Side-chain changes in a minibinder against ribosomal protein uS8

The target was uS8, an RNA-binding protein of the small ribosomal subunit.

Target sequence: MTDPVADMLTRVRNASREKRREVDMPSSKLKVEIARIFKEEGFIKEYRVLMAGSKKEILKDDRDVSGKYRVLRIFLRYGSRGEEMIGGIQRVSKPGRRIYVASNEIRRDHRMPILSTSQGIMSGFECRRKGIGGELLCRVW

The starting binder, 65 residues long: GEKPISKKDFDRIAEKVFSHQFAEANLAWRKHPKKGVTAAHLLKAAKSLPKEKREKLKKILKEIQ

In silico complex, binder last:
């Protein structure tokens, strides 16, 4: 009905501005992949996928994922003087107006693009390296 | 002091040097809004990077200075 990626980005941005330790949201494979990239580039400290209500981390074993809904927990990161490690986040492609870019349209920009591609979710850096384009989900800086 | 790094040069440095630590590059950039980011600021931000990244930064900074 709405935009789950935009909801994720809003929750992360608000939690960072409020200097919270962590923020929760309904988990999805797409959100987990975005969180992975946020962690890989230093924007967040860590992320975990938990079973709702138990706070227990979901193991990779299928028996530990018993069909209950999952919570994505993002642990926010701050600089040594309390600075937000996330300066900004922009939702780009939206339901109702998808934005696609070719690899040669991905310019160098300090606002790191994150794309959904045929080979998975990746940063614009990796997209240029691989020569592939995709849907421009968001930028983070 | 040194001259501020242009946005174009900063974007290049952030991508080529600060991959996997892009948040640190962006923090350095926004910490100096009035006078801009200098080579010294980027070298300080890079202290936690691997040696090959720090050497790559020094090479790029020499080329643009």
């Amino acid at each position: 009905m709405t935009d789950p990626v935009a909801d994720m980005l809003t929750r992360v941005r608000n939690a960072s501005r409020e200097k919270r330790r962590e923020v929760d949201m309904p988990s999805s494979k797409l959100k987990v992949e975005i969180a992975r990239i946020f962690k890989e580039e230093g924007f967040i400290k860590e992320y975990r996928v938990l079973m709702a209500g138990s706070k227990k981390e979901i193991l990779k074993d299928d028996r530990d994922v018993s069909g209950k809904y999952r919570v994505l927990r993002i642990f926010l990161r701050y600089g040594s003087r309390g600075e937000e490690m996330i300066g900004g986040i922009q939702r780009v492609s939206k339901p109702g107006r998808r934005i696609y870019v070719a690899s040669n349209e991905i310019r160098r920009d300090h606002r790191m693009p994150i794309l959904s591609t045929s080979q998975g979710i990746m940063s614009g850096f990796e997209c240029r390296r691989k020569g592939i384009g995709g849907e421009l989900l968001c930028r983070v800086w | 002091g040194e001259k501020p790094i242009s946005k174009k040069d900063f974007d290049r440095i952030a991508e080529k040097v600060f991959s996997h630590q892009f948040a640190e590059a962006n923090l350095a950039w926004r910490k100096h809004p009035k006078k801009g980011v200098t080579a010294a600021h980027l070298l300080k931000a890079a202290k936690s990077l691997p040696k090959e990244k720090r050497e790559k930064l020094k090479k790029i900074l020499k080329e643009i200075q």

The site on the target centred on a hydrophobic patch of Phe43, Met112, Phe125 and Trp141, bordered by Glu41, Gly42 and His110. Arg108, Asp109 and Arg128 formed a charged flank, and a loop carrying Arg77, Glu83, Glu84 and Met85 formed another edge. The binder met this surface with its first two helices and the loop between them.

All structures were computed, and every effect on binding was estimated from those models rather than measured. Each round made one change to the working design, the best binder up to that point, and was compared with it.

1. His20 to Pro, in the binder's connecting loop, lowered predicted affinity. The histidine's backbone had hydrogen-bonded to target Glu41, whereas proline only grazed that region. Proline has no amide hydrogen to donate, which probably explained the loss, and a new bond from binder Ser19 to the same glutamate apparently did not compensate.

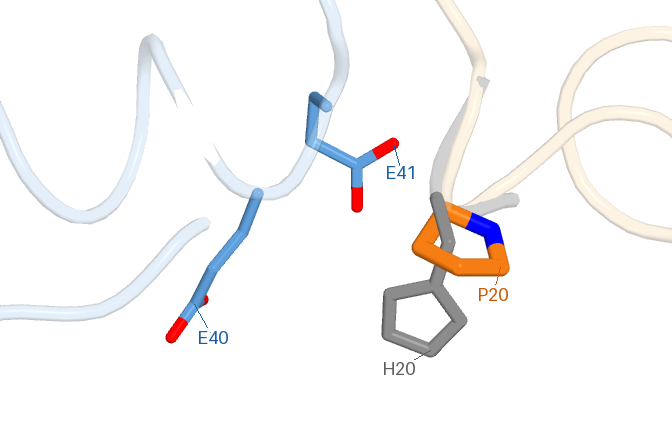
His20 to Pro beside target Glu40 and Glu41, with the old side chain in gray, the new one in orange and target residues in blue. The close-ups each come from a single predicted structure, whose polar contacts are dashed; the description keeps to bonds found in a majority of the models.

2. Asp11 to Leu, in the first helix, left predicted affinity about the same. Leucine still lay against target Arg108, Asp109 and His110, but the hydrogen bond to the His110 backbone went, as did the packing of binder Phe10 and Asn26 against that histidine. Removing a negative charge near target Asp109 may have offset those losses. Aspartate was kept.

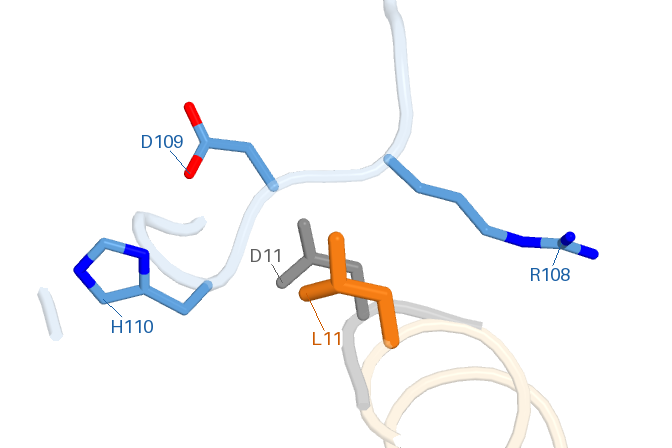
Asp11 to Leu, with target Arg108, Asp109 and His110.

3. With Glu15 changed to Asp, the design was predicted to bind more weakly. Both acids at this first-helix position formed salt bridges with target Arg108 and Arg128 and rested against Phe125. The contacts did not distinguish them, though aspartate, one methylene shorter, may have reached the arginines with poorer geometry.

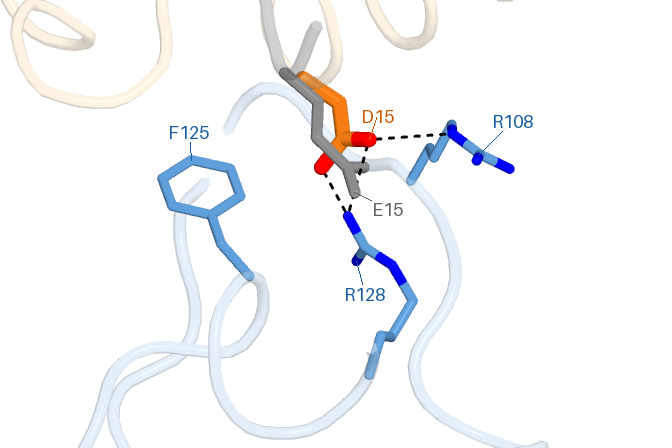
Glu15 to Asp, with target Arg108, Phe125 and Arg128.

4. His20 to Gly raised predicted affinity and entered the working design. The backbone hydrogen bond to target Glu41 remained, and no new contact appeared. Glycine can adopt backbone angles that are costly for other residues, so it may have let the loop make that bond with less strain.

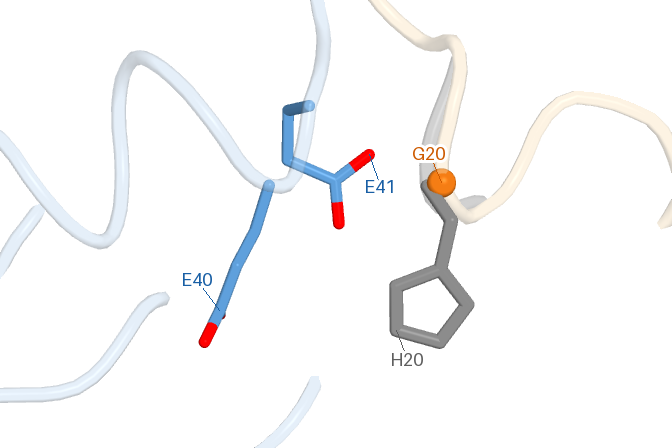
His20 to Gly, next to target Glu40 and Glu41.

5. Glu15 to Asp was tried again, now with Gly20 in the binder, and predicted affinity fell sharply. The salt bridges to target Arg108 and Arg128 and the contact with Phe125 again survived. A loss in both backgrounds suggested that the length of this side chain mattered even when its charge was conserved.

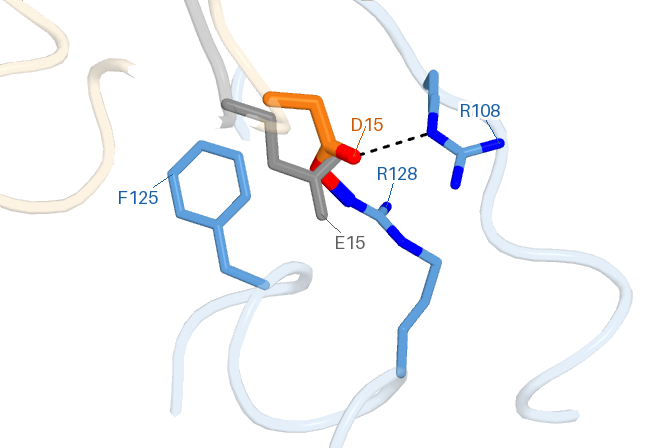
Glu15 to Asp, shown with Arg108, Phe125 and Arg128 of the target.

6. Lys31 to Arg, in the second helix, had a neutral predicted effect and was not kept. Arginine preserved the salt bridge to target Glu83, added a hydrogen bond to Ser80 and leaned against Arg81. That last contact brought positive charges together, perhaps cancelling any benefit.

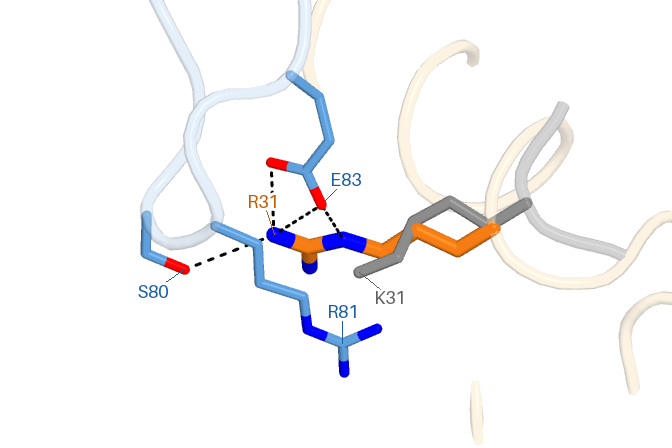
Lys31 to Arg, with target Ser80, Arg81 and Glu83.

7. Gln21 to Asn, in the connecting loop, made little difference to predicted affinity. In the working design the glutamine only brushed target Glu40 and Glu41, while asparagine made a backbone hydrogen bond to Glu41. Glutamine had made that bond in the starting model, so it seemed not to require either side chain in particular. Glutamine stayed.

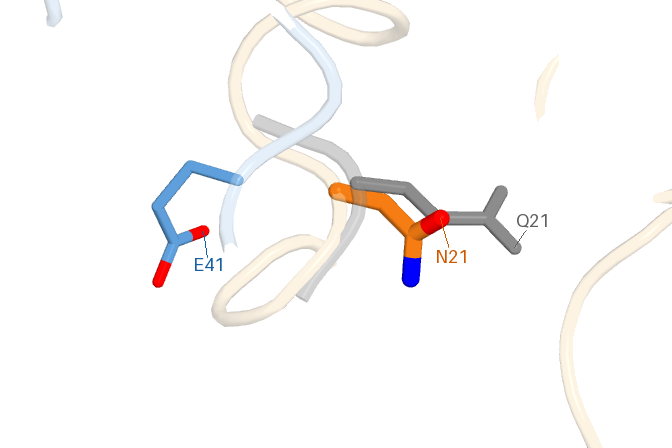
Gln21 to Asn, beside target Glu41.

8. Lys7 to Asn, in the first helix, had a strongly negative predicted effect. Lysine had only skimmed target Asp109 and His110, whereas asparagine settled against Asp109. Binder Asp11 exchanged its bond to the target His110 backbone for salt bridges with Arg108 and Arg128, and binder Glu15 and Lys16 sat less closely against target Arg108. The helix may have shifted into a poorer fit despite the new ion pairs.

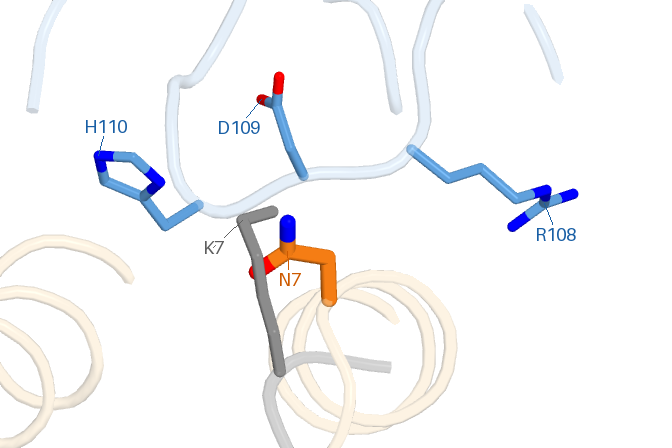
Lys7 to Asn, with target Arg108, Asp109 and His110.

9. When Arg30 in the second helix became Met, predicted affinity fell steeply. Methionine kept the contact with target Gly87 but could not replace arginine's hydrogen bond to the Glu84 backbone, which probably anchored this part of the helix. Binder Glu24 also lost contact with target Met85, and new contacts from binder Lys7 and Gln21 did not make up the difference.

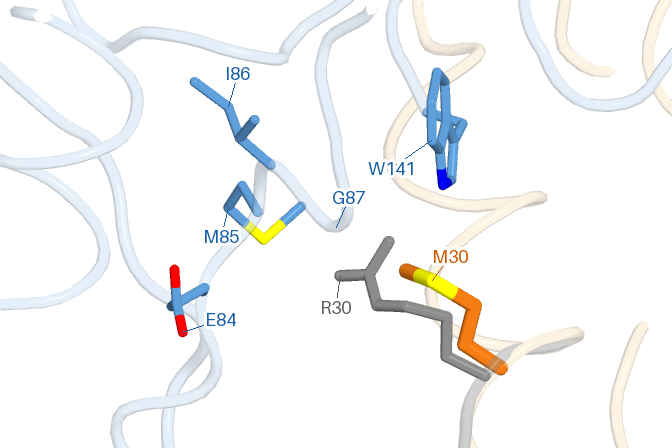
Arg30 to Met, with target Glu84, Met85, Ile86, Gly87 and Trp141.

10. Ser19 to Gly, in the connecting loop, gave a design predicted to bind more weakly. Either residue made only glancing contact with target Glu41, so the interface offered no explanation. A second glycine directly before binder Gly20 may have left the loop too flexible.

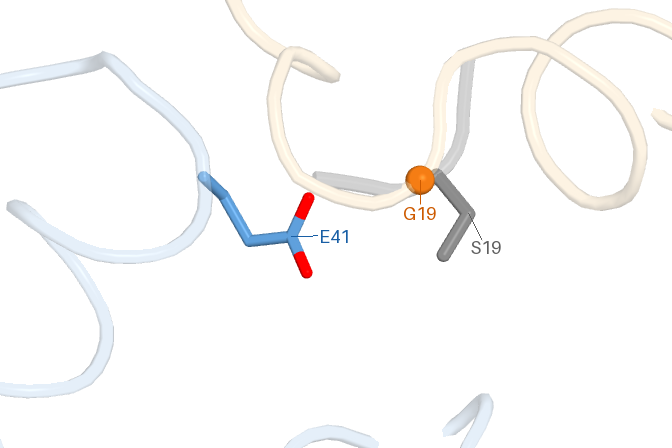
Ser19 to Gly, near target Glu41.

11. Gly20 to Tyr caused a large fall in predicted affinity, although the backbone hydrogen bond to target Glu41 persisted. The ring found no contact of its own. Glycine had now outperformed histidine, proline and tyrosine here, consistent with a turn that was easiest to form without a side chain.

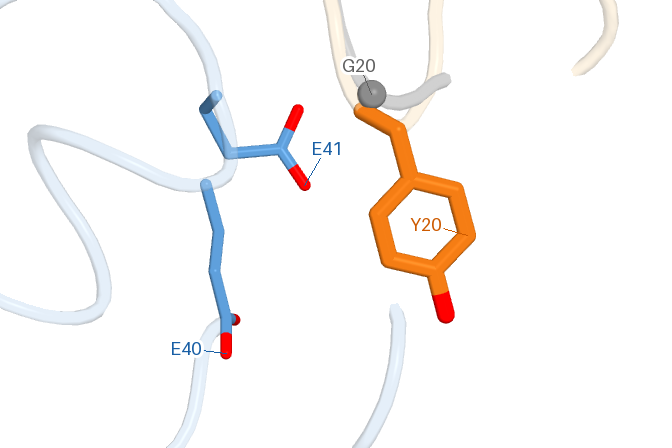
Gly20 to Tyr, with target Glu40 and Glu41.

12. For Lys7 to Arg, the predicted effect was negative. Arginine lay against target His110 and hydrogen-bonded to it, where lysine had hardly made contact, so the contacts did not account for the result. Both replacements at this position had engaged the target more than lysine did, and both had fared worse.

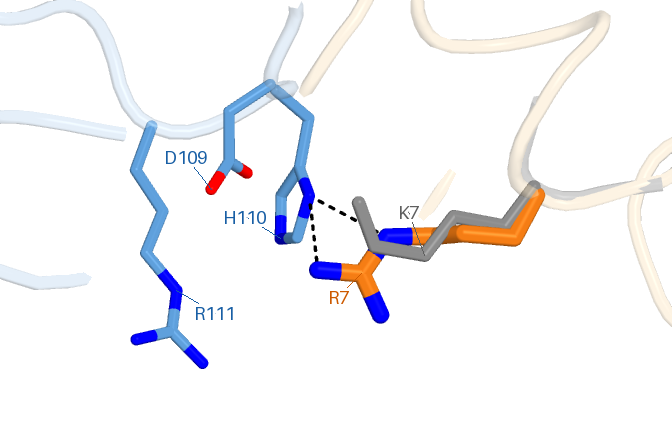
Lys7 to Arg, with target Asp109, His110 and Arg111.

13. With Glu24 changed to Leu, in the second helix, the binder was predicted to bind more tightly and became the working design. The salt bridge to target Arg77 was lost, contact with Met85 remained, and binder Gln21 picked up a hydrogen bond to that arginine. A nonpolar neighbour may have suited the methionine better, and an exposed salt bridge often contributes little once the cost of shedding water is paid.

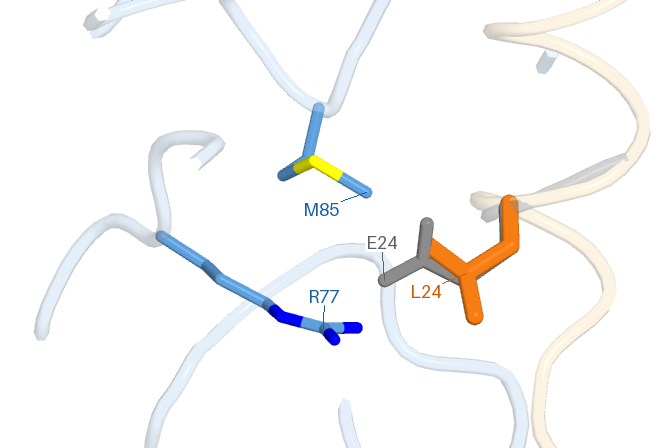
Glu24 to Leu, with target Arg77 and Met85.

14. Lys16 to Gln, in the first helix, left predicted affinity essentially unchanged. It removed a positive charge near target Arg108, and glutamine made only marginal contact there. Any repulsion had presumably been mild, as is common between flexible side chains in water, and lysine was retained.

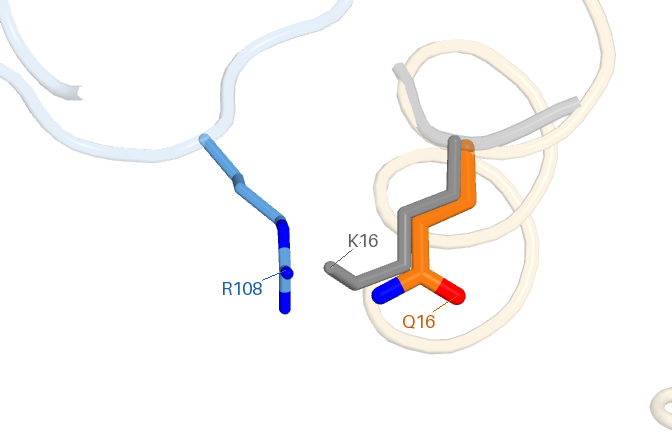
Lys16 to Gln, near target Arg108.

15. Pro50 to Ser was predicted to be neutral for binding and was set aside. The position lay in a binder loop away from the interface, where neither residue had a lasting contact with the target.

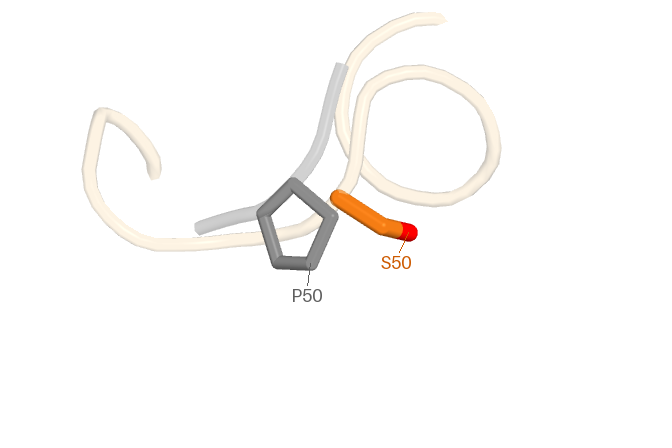
Pro50 to Ser, with no target residue close enough to draw.

16. After Lys56 to Leu, in the fourth helix, predicted affinity held level. Neither side chain consistently reached the target, so exchanging a charge for a hydrophobic group probably had little bearing on the interface. The working design kept its lysine.

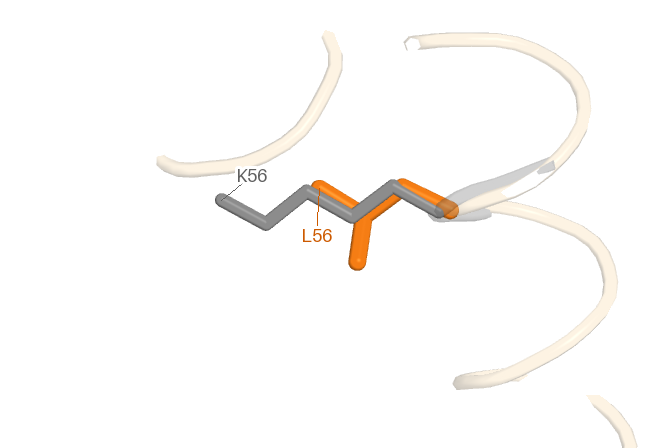
Lys56 to Leu, with no target residue within drawing distance.

17. Phe18 to Tyr, at the end of the first helix, reduced predicted affinity. Both rings only brushed target Glu41, leaving the loss unexplained by target contacts. The added hydroxyl might have disturbed the binder's own packing next to the loop.

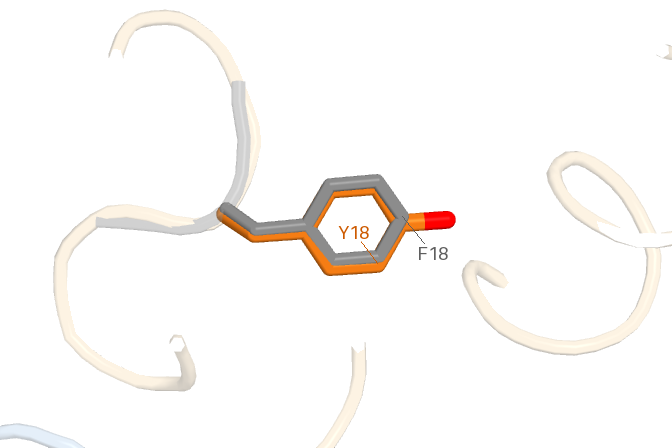
Phe18 to Tyr, with no target residue near enough to be shown.

18. Ala23 to Leu, early in the second helix, gave a design predicted to bind much more weakly. Leucine kept the main-chain hydrogen bond to target Glu41 and the contacts with Gly42 and Phe43, and also reached Met85. However, binder Gln21 lost its bond to target Arg77, and binder Leu24 and Asn26 lost their packing against target Met85 and His110, respectively. The larger side chain probably wedged the helix away from the surface.

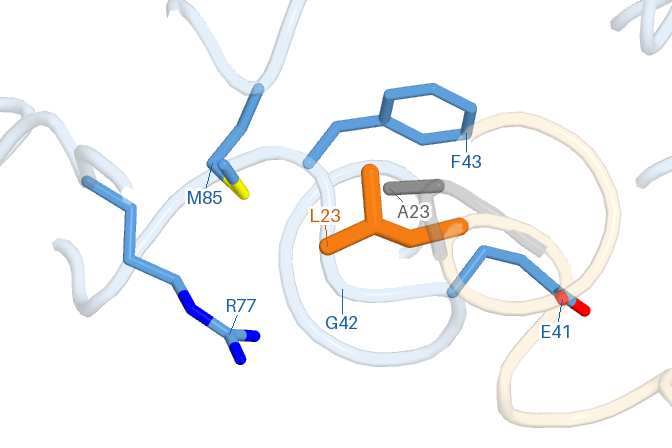
Ala23 to Leu, with target Glu41, Gly42, Phe43, Arg77 and Met85.

19. Phe22 to Met, at the start of the second helix, had a positive predicted effect and was kept. Methionine preserved the backbone bonds to target Glu41 and the same packing against Glu41, Phe43, His110, Met112 and Phe125. Binder Asn26 traded packing against target His110 for a hydrogen bond to it. Binder Gln21 and Leu24 lost their contacts with target Arg77 and Met85, and binder Asp11 and Arg12 came near like charges. The flexible thioether may have fitted the pocket well enough to outweigh those costs.

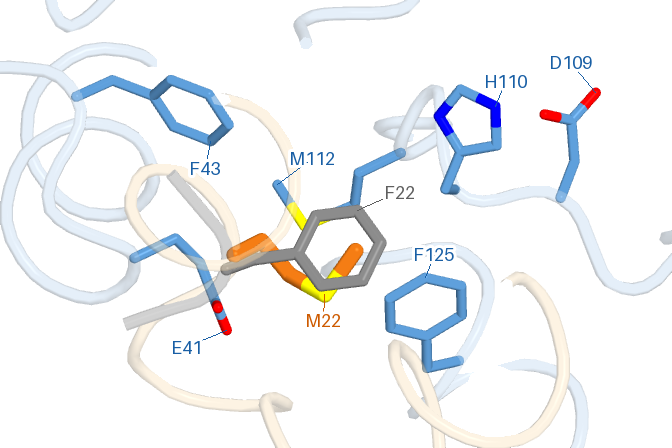
Phe22 to Met, with target Glu41, Phe43, Asp109, His110, Met112 and Phe125.

The best design combined His20 to Gly, Glu24 to Leu and Phe22 to Met. It was predicted to bind much more tightly than the starting binder, and its interface was modelled with confidence.

Final sequence: GEKPISKKDFDRIAEKVFSGQMALANLAWRKHPKKGVTAAHLLKAAKSLPKEKREKLKKILKEIQ

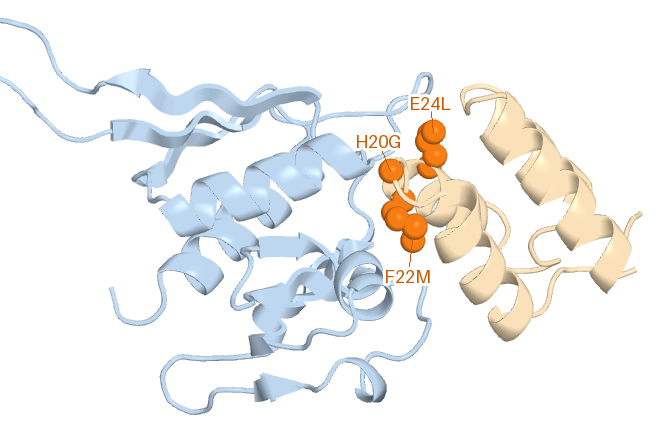
The final complex, with the target in pale blue, the binder in pale orange and the side chains that differ from the start as orange spheres.

The predictions favored a binder whose backbone at positions 20 to 23 hydrogen-bonded to target Glu41. Within that stretch they preferred glycine at 20, a flexible hydrophobic methionine at 22 in the pocket formed by target Phe43, Met112 and Phe125, and a small alanine at 23 against target Gly42 and Phe43. Leucine was preferred to glutamate at 24, although its contact with target Met85 did not persist in the final model.

On either side, the models favored long, charged side chains: glutamate at 15 to reach target Arg108 and Arg128, and arginine at 30 to bond to the backbone of target Glu84 and Met85. Binder Phe10, Asp11 and Asn26 gathered around target His110, while binder Leu27 and Lys31 met the loop at target Glu83. Of these, only positions 11 and 31 were varied, and each tolerated its substitution.

The predictions argued against proline or an aromatic ring at 20, bulk at 23, a shorter acid at 15 and a nonpolar side chain at 30. They also favored leaving binder Lys7, Phe18 and Ser19 alone, even though those residues scarcely contacted the target.